# A helical minibinder against a Herbaspirillum hydroxylase

The starting design was a 94-residue minibinder that laid three helices against a hydroxylase from Herbaspirillum.

Target sequence: MAAITDVSAPFPYDGPHALQGPIQQALTRVIDPELALSIVDVGLIYSVRVADGVAHVELTMTSPACPLSEVVLDDARTEMRKVLPAGHGLDIQLVWEPPWEPARMSAKARHLMGW

Starting binder: SREEIAEKLYEMMKDLAEELLDMDLDDPDWDDLAYEFADVGNSAMMYADDEELKDEADDYVYEMWDYYNDDDKEAFIEVLKEFYAEAKDYFENR

Backbone model:
């Protein structure tokens, strides 16, 4: 009935408040090709920090064996550049610690999938 | 399925839009609901199977974030009306 009560910040964000929404929009549009879900909904974004004119993103994949990780990274770069102020640097790091696990999927994503 | 996800998100988008349109702009809940609308609307269009609609949604959502950050609530609502009308046509007339 009240379908809107469970929206929360999907990843840690440390930076200007004005960029939080646009960055969330940008990363939401990047698809995990294995699950056909947004990387935000899957919980692949471990952190975003914007400091000293550089956006730092820590990203993971559901499996280190996924051959499409570079596609996801390139898509994330493309979407982030659309929302970052001109002249901002962008540093997206693929990280494997801690390993991704299903519990990282957002409550929204689990609800939408019928979990 | 992706289509089922998009439909569920659209219903959330619809509920948020209708609440915001009926709400006083000085309501203390306005900022949270407007943020949620932009987020849910972006997600709904991301899962929709229509590339032209997704491109238009990008523009609407970028404008909504600009107005949100400038605290221009009237402009935000005008973009919301256009965006909601496009989403409604897609989800309810297909």
């Amino acid at each position: 009935m009240a379908a809107i009560t469970d929206v929360s910040a999907p990843f840690p964000y440390d930076g200007p408040h004005a960029l939080q929404g646009p960055i969330q929009q940008a990363l939401t549009r990047v698809i995990d090709p294995e699950l056909a879900l947004s990387i935000v909904d899957v919980g692949l974004i471990y952190s975003v920090r914007v400091a000293d004119g550089v956006a730092h993103v820590e990203l993971t994949m559901t499996s280190p064996a996924c051959p499409l990780s570079e596609v996801v990274l390139d898509d994330a770069r493309t979407e982030m550049r659309k929302v970052l102020p001109a002249g901002h640097g962008l540093d997206i790091q693929l990280v494997w610690e801690p390993p991704w696990e299903p519990a990282r999927m957002s409550a929204k994503a689990r609800h939408l999938m019928g979990w | 399925s992706r289509e089922e996800i998009a439909e569920k998100l659209y219903e959330m988008m619809k509920d948020l839009a209708e609440e915001l349109l009926d709400m006083d702009l000085d309501d203390p809940d306005w900022d949270d609901l407007a943020y949620e609308f932009a987020d849910v609307g972006n997600s709904a269009m991301m899962y929709a199977d229509d590339e032209e609609l997704k491109d238009e949604a990008d523009d609407y959502v970028y404008e909504m974030w600009d107005y949100y950050n400038d605290d221009d609530k009237e402009a935000f609502i005008e973009v919301l009306k256009e965006f909601y009308a496009e989403a409604k046509d897609y989800f309810e007339n297909r």

On the binder's helix 1, Ile5, Lys8 and Leu9 gathered around target Leu112. Helix 2 supplied a largely polar stretch, with Asp39 pairing with target Lys108 and Asn42 hydrogen bonding to target Gln25 and Arg29. On helix 3, Val61, Tyr62 and Trp65 surrounded that same Gln25.

All structures and binding outcomes here were computed, and none was measured. Each step made substitutions in the template, the best design up to that point, and they were carried forward only if the variant replaced it.

## Helix 2 and its flanks

Step 1 was p.Asp32Tyr, at a helix 2 aspartate with no lasting target contact. The variant was predicted to engage the target less strongly than the template did. It could not be placed reliably, so no contact explained the decline.

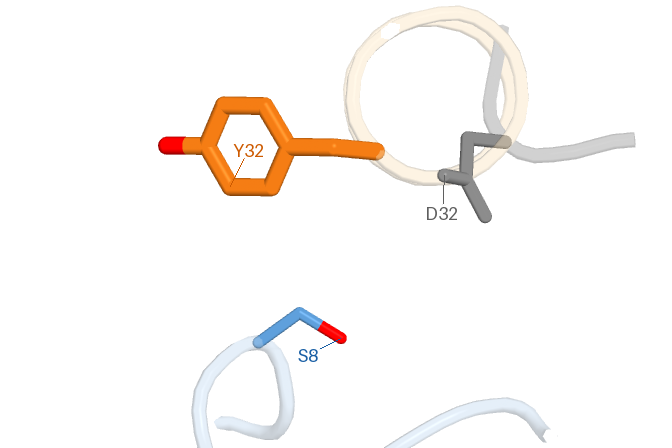
The p.Asp32Tyr substitution near target Ser8, with the old side chain gray, the new one orange and target residues blue. Each close-up shows one of several predicted models, with close polar atoms joined by dashes; the discussion ignores those that don't recur across predictions.

Step 2 combined p.Arg2Ile + p.Asp31Leu + p.Tyr62Leu. Of the old residues, only Tyr62 consistently touched the target, at Gln25 and Val83. According to the prediction, the binder became better at holding the target, and this variant became the template. Ile2 now rested on target Ala36, Leu31 made no stable contact, and Leu62 stayed against target Gln25, which gained a hydrogen bond with the backbone of binder Asp58. The new nonpolar contact may have helped, but no substitution was tested separately.

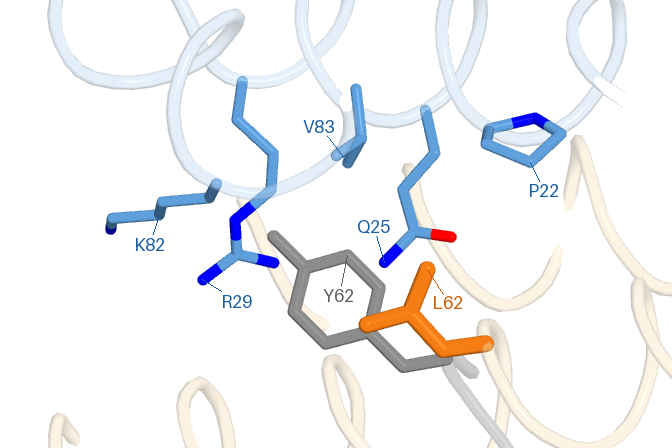
The p.Tyr62Leu substitution among target Pro22, Gln25 and Val83.

Step 3 tried p.Leu9Phe + p.Tyr35Leu + p.Asn42Leu + p.Tyr47Leu. Leu9 had leaned on target Lys108 and Leu112, while the others had hydrogen bonded to the target: Tyr35 to Gln24, Asn42 to Gln25 and Arg29, and Tyr47 to Ser38 and Asp41. The set was computed to be very unfavorable for binding. No dependable complex emerged, perhaps because leucine side chains cannot hydrogen bond.

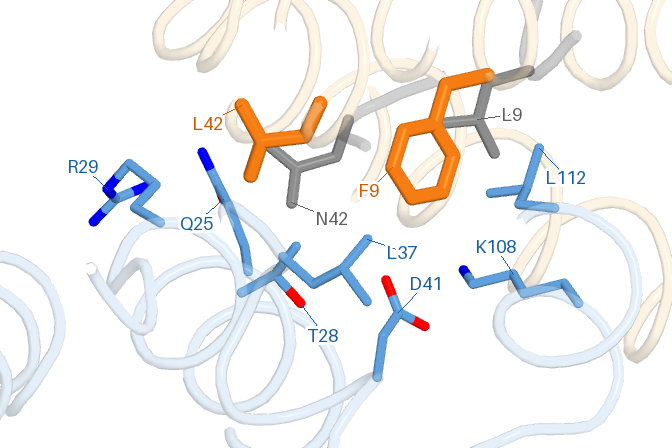
The p.Leu9Phe + p.Asn42Leu substitutions with target Gln25, Arg29, Lys108 and Leu112.

Step 4 made p.Leu9Ser + p.Glu36Lys + p.Asn42Asp + p.Leu62Pro. Besides revisiting Leu9 and Asn42, it replaced Glu36, which bonded to the backbone of target Thr5, and Leu62, which lay on target Gln25. The expected effect on affinity was severely detrimental. The binder's position was unresolved, with lost nonpolar packing and a proline within helix 3 both plausible causes.

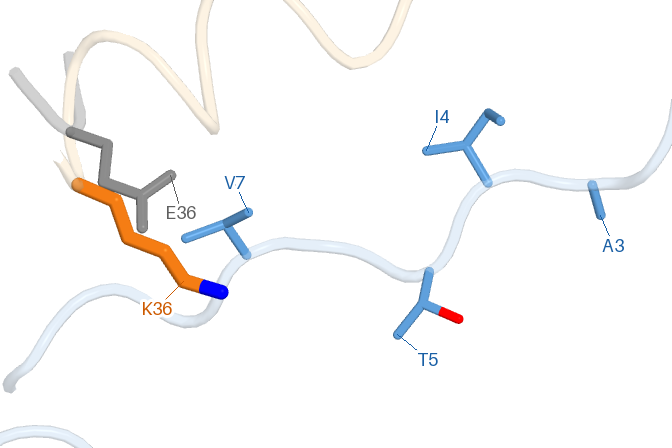
The p.Glu36Lys substitution beside target Ala3, Ile4, Thr5 and Val7.

Step 5 was p.Lys8Val + p.Tyr35Ile + p.Glu36Asp, whose old residues hydrogen bonded to target Leu112, Gln24 and Thr5, respectively. Predicted affinity fell sharply. There was no trustworthy arrangement to inspect, but the shorter side chains may have been unable to reach those partners.

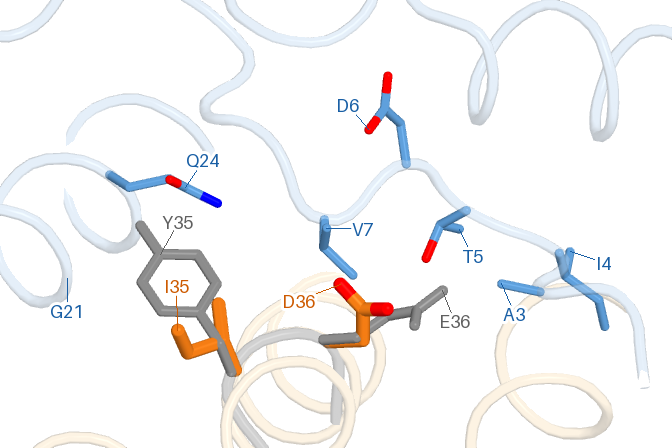
The p.Tyr35Ile + p.Glu36Asp substitutions, overlaid on the template's pose, near target Thr5, Val7 and Gln24.

Step 6, p.Ser43Gln, lengthened a helix 2 residue that hydrogen bonded to target Lys108. In the model, it appeared to leave the binder far worse at binding. No clear docking remained, and the contacts offered no reason, since glutamine can also form such a bond.

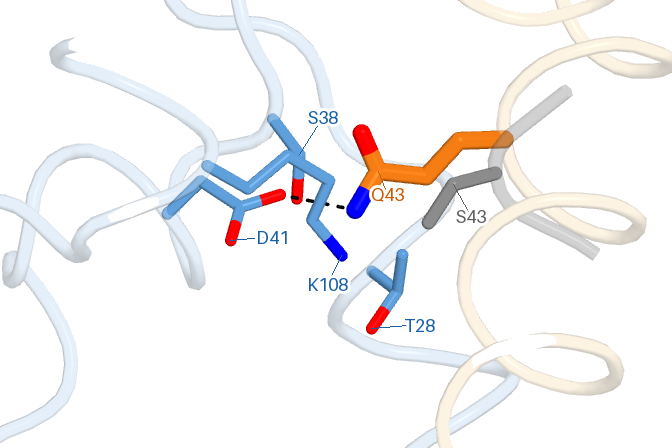
The p.Ser43Gln substitution with target Thr28, Ser38, Asp41 and Lys108.

Step 7, p.Tyr47Ile, replaced a tyrosine that lay against target Leu37 and hydrogen bonded to the target's Ser38 backbone and Asp41. The variant was predicted to engage the target much less strongly than the template did. Its placement was uncertain, possibly because isoleucine lacks both the reach and the hydroxyl of tyrosine.

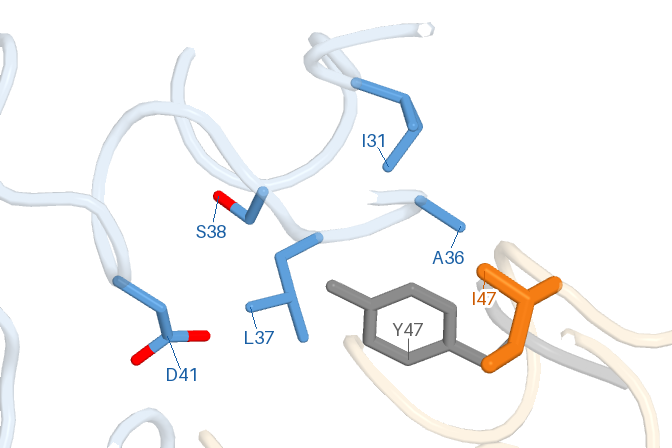
The p.Tyr47Ile substitution facing target Leu37, Ser38 and Asp41.

## Helix 1 and the target's Leu112 patch

Step 8 introduced p.Ile5Val + p.Leu9Pro + p.Glu19Ser, all in helix 1. Ile5 and Leu9 had shared target Leu112, whereas Glu19 had no regular partner. According to the prediction, the binder became much worse at holding the target. It found no definite position, and proline, which lacks the backbone hydrogen a helix relies on, may have distorted this segment.

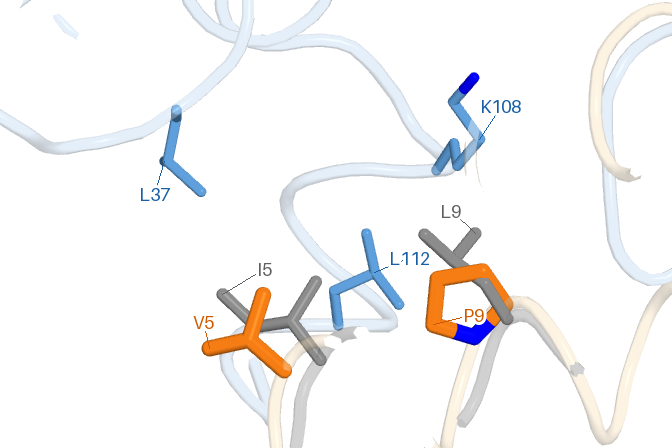
The p.Ile5Val + p.Leu9Pro substitutions, overlaid on the template's pose, near target Leu37, Lys108 and Leu112.

Step 9 was p.Met12Arg + p.Asn42Ala + p.Tyr68Phe. Met12 and Tyr68 only grazed target Ile4 and His17, while Asn42 linked target Gln25 and Arg29. The combination was modelled as strongly unfavorable for binding and gave no reliable complex. Losing the Asn42 amide was a reasonable suspect, although that position never changed alone.

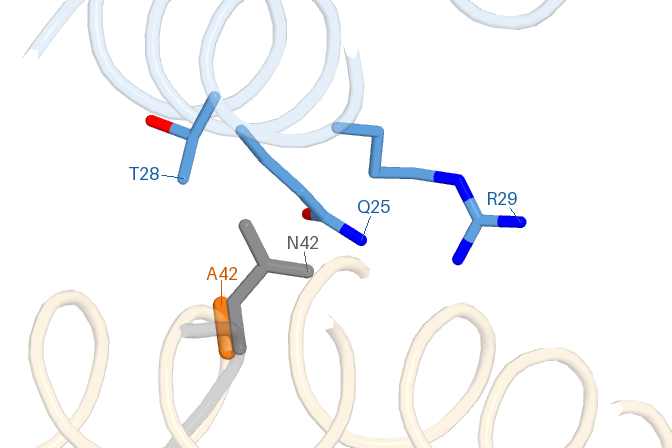
The p.Asn42Ala substitution beside target Gln25, Thr28 and Arg29.

Step 10 applied p.Lys8Glu + p.Glu36Pro + p.Leu62Pro to residues that met target Leu112, Thr5 and Gln25, respectively. The predicted effect on affinity was detrimental. Glu8 still touched Leu112 but made no hydrogen bond to it, and neither proline held a contact. The binder shifted, bringing Met12 onto target His111 and Val40 onto target Lys108, while Tyr35 and Asp39 lost their bonds to target Gln24. The new packing apparently did not make up for the losses.

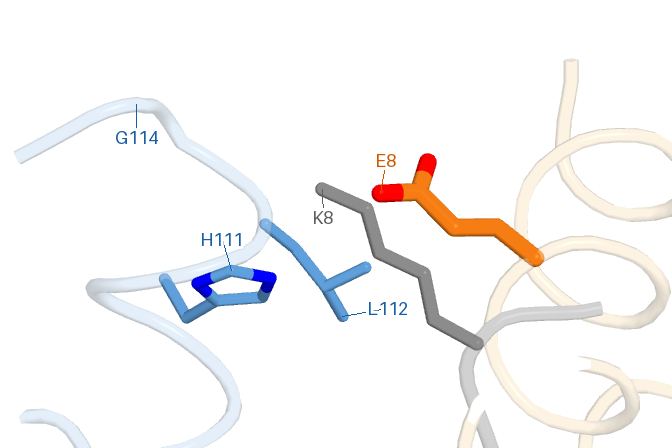
The p.Lys8Glu substitution next to target His111, Leu112 and Gly114.

Step 11, p.Leu9Ile, exchanged the leucine on target Lys108 and Leu112 for its isomer. Computed affinity fell. Ile9 only brushed Leu112, binder Lys8 stopped packing there, and binder Trp65 lost a bond to the backbone of target Gly21. Shape seemed to matter here: isoleucine is similarly hydrophobic but branches closer to the backbone.

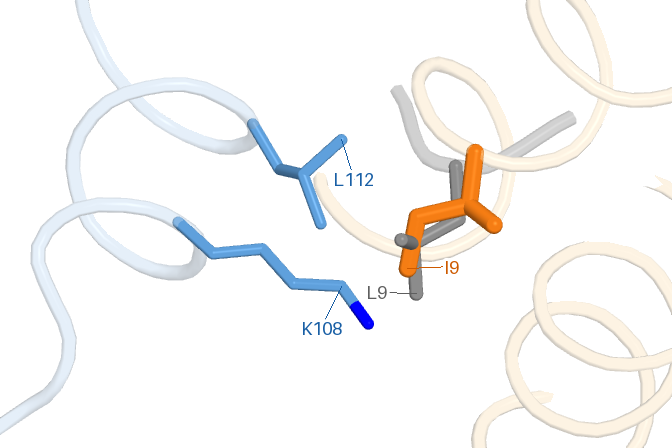
The p.Leu9Ile substitution with target Lys108 and Leu112.

## The rim and middle of helix 2

Step 12 made p.Asp32Tyr in the current template, where Asp32 lightly touched target Val7. In the model, it appeared to leave the binder better at binding, and the variant became the template. Tyr32 also just skimmed Val7, and binder Asp58 lost its salt bridge to target Arg29, so the contacts did not explain the gain. The contrast with step 1 suggested a dependence on the surrounding sequence.

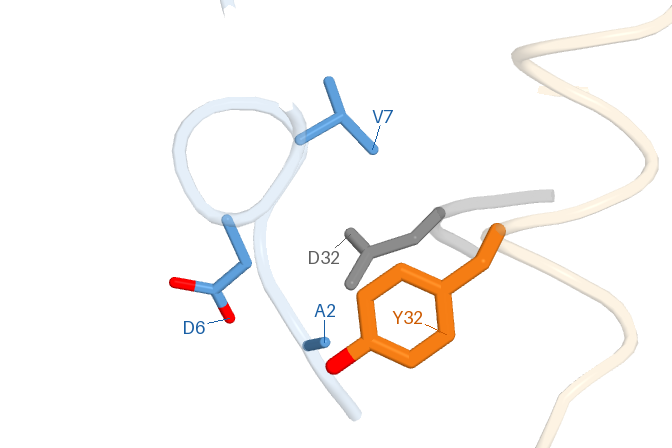
The p.Asp32Tyr substitution near target Ala2, Asp6 and Val7.

Step 13 combined p.Glu4Lys + p.Ser43Gln + p.Ala48Val + p.Asp66Pro. Only Ser43 had a steady partner, target Lys108. The variant was predicted to engage the target far more strongly than the template did, and took its place.

Gln43 kept the Lys108 bond, added one to target Asp41 and lay against target Thr28, while the other new residues stayed off the target. Binder Tyr47 gave up target Leu37, Ser38 and Asp41 for the backbone of target Ala36. Binder Lys8 bonded to the backbone of target His111, and the backbone of binder Asn42 to target Arg29. An amide both donates and accepts hydrogen bonds, which may suit a site between an acid and a base. Yet glutamine alone had fared very badly in step 6, so any benefit probably depended on Tyr32 or the accompanying substitutions.

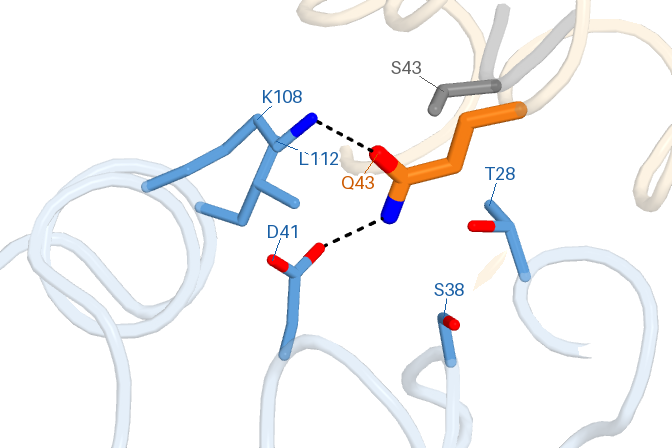
The p.Ser43Gln substitution among target Thr28, Asp41 and Lys108.

## Helix 3 and the surrounding contacts

Step 14, p.Tyr60Leu, altered a helix 3 residue with no persistent target contact. According to the prediction, it made the binder far worse at holding the target. No convincing complex formed, and interface contacts could not say why. The ring may have supported the binder's own fold.

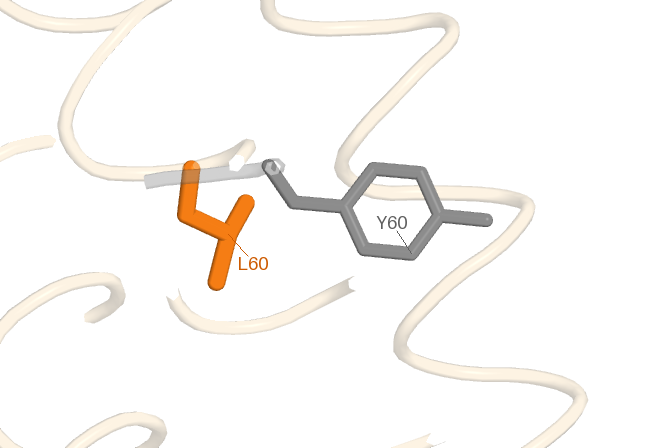
The p.Tyr60Leu substitution, with no target residue close enough to draw.

Step 15 was p.Leu31Phe + p.Asp39Arg + p.Leu62Asn. Leu31 had no partner, Asp39 bonded to target Gln24 and Lys108, and Leu62 by now touched target Pro22, Gln25 and Val83. The set was predicted to be highly unfavorable for binding, leaving the placement in doubt. Arginine would put a positive charge near Lys108 in place of a salt bridge, and asparagine might suit the nonpolar Pro22 and Val83 poorly.

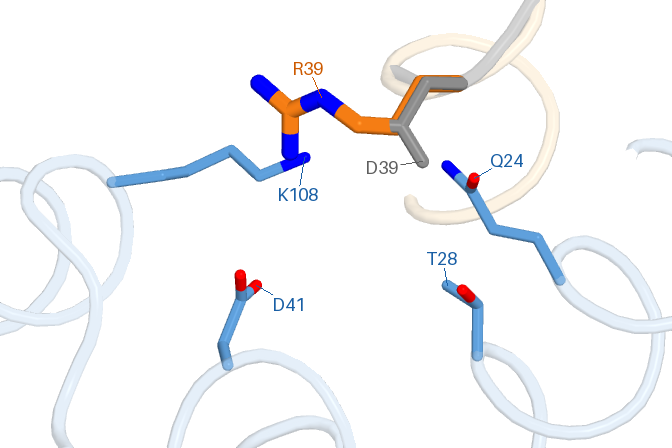
The p.Asp39Arg substitution, overlaid on the template's pose, near target Gln24, Asp41 and Lys108.

Step 16 tried p.Leu33Val + p.Lys54Arg + p.Phe91Tyr, where the only prior contact was a faint one between Lys54 and target Arg29. The expected effect on affinity was detrimental. Arg54 bonded to Arg29 through its backbone but brought like charges together, and binder Leu62 lost target Val83. These costs may have outweighed new packing by binder Gln43, Tyr47 and Asp58.

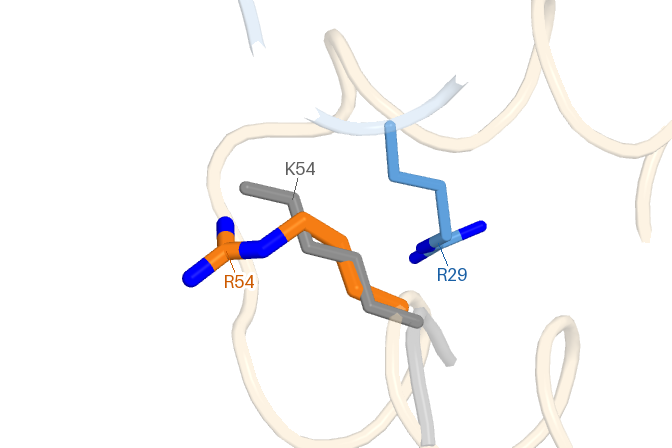
The p.Lys54Arg substitution beside target Arg29.

Step 17 made p.Met12Asn + p.Gln43Asp + p.Lys54Tyr + p.Asn69His. Met12 had rested on target Lys108, Gln43 had bridged it to target Asp41, Lys54 had grazed target Arg29, and Asn69 had bonded to target His17. Modelled affinity fell steeply, with no settled binding position. Repulsion between binder Asp43 and target Asp41 was one possible cause.

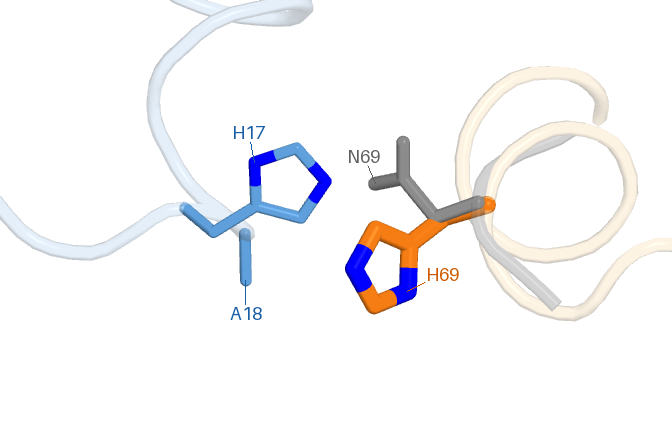
The p.Asn69His substitution, overlaid on the template's pose, near target His17 and Ala18.

Step 18, p.Leu62Gly, removed the side chain lying across target Pro22, Gln25 and Val83. In the model, it appeared to leave the binder much worse at binding. Gly62 scarcely reached Gln25, and despite some gains elsewhere, binder Asp58 and Trp65 lost hydrogen bonds to target Gln25 and Gly21, respectively. Glycine probably left the patch uncovered and may have loosened the helix.

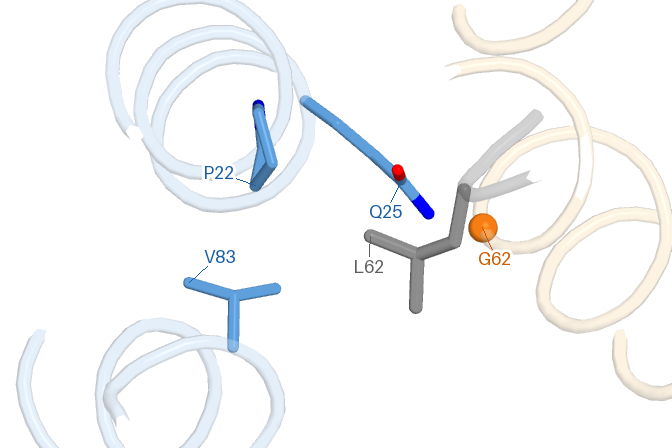
The p.Leu62Gly substitution with target Pro22, Gln25 and Val83.

Step 19 was p.Lys8Phe + p.Tyr35Gln + p.Glu36Gln + p.Leu62Ile. Lys8 had held target His111 and Leu112, Tyr35 had met target Val7 and Gln24, Glu36 no longer had a steady partner, and Leu62 covered the patch just described. The variant was predicted to engage the target far less strongly than the template did. It could not be positioned with confidence, and losing the lysine's amine or the tyrosine's ring may have contributed.

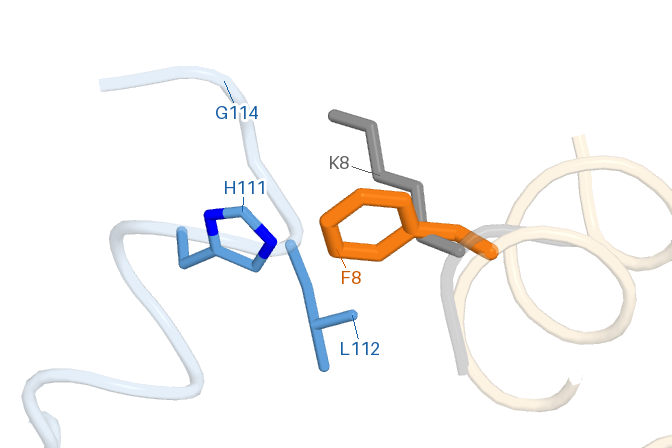
The p.Lys8Phe substitution, overlaid on the template's pose, near target His111, Leu112 and Gly114.

## The whole interface

The best design came from step 13 and was predicted to bind far better than the start. It carried p.Arg2Ile + p.Glu4Lys + p.Asp31Leu + p.Asp32Tyr + p.Ser43Gln + p.Ala48Val + p.Tyr62Leu + p.Asp66Pro.

Final binder: SIEKIAEKLYEMMKDLAEELLDMDLDDPDWLYLAYEFADVGNQAMMYVDDEELKDEADDYVLEMWPYYNDDDKEAFIEVLKEFYAEAKDYFENR

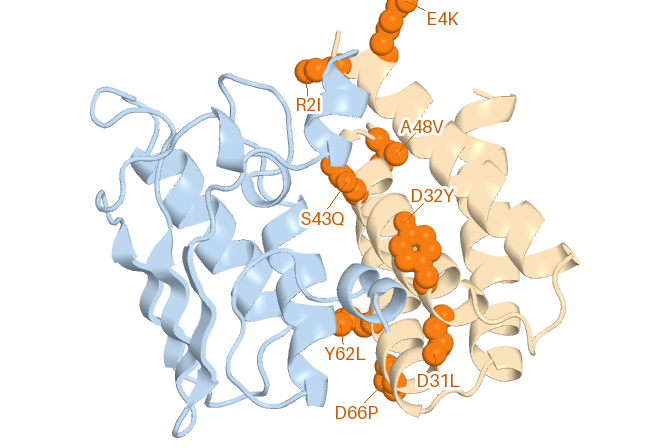
The final complex, with the target pale blue, the binder pale orange and side chains that differ from the start as orange spheres.

The predictions favored a polar center flanked by nonpolar packing. In the center, binder Tyr35 and Asp39 bonded to target Gln24, Asp39 offset the charge of target Lys108, and the Asn42 amide linked target Gln25 and Arg29, although these positions changed only in groups. Binder Gln43 bridged target Asp41 and Lys108 but, like Tyr32, was favored only alongside other substitutions.

On the flanks, single substitutions supported leucine at binder position 9 against target Leu112, leucine at 62 over target Pro22, Gln25 and Val83, and tyrosine at 47 and, away from the interface, at 60. Binder Ile2, Ile5, Met46, Val61 and Trp65 supplied further packing that was never tested individually, and Lys8 reached the target's backbone.

The predictions argued against shrinking those leucines and tyrosines, or changing the branching at position 9. Less directly, they disfavored positive charge beside target Arg29 or Lys108, negative charge beside target Asp41, and proline at binder positions 9, 36 or 62, though proline at 66 was tolerated.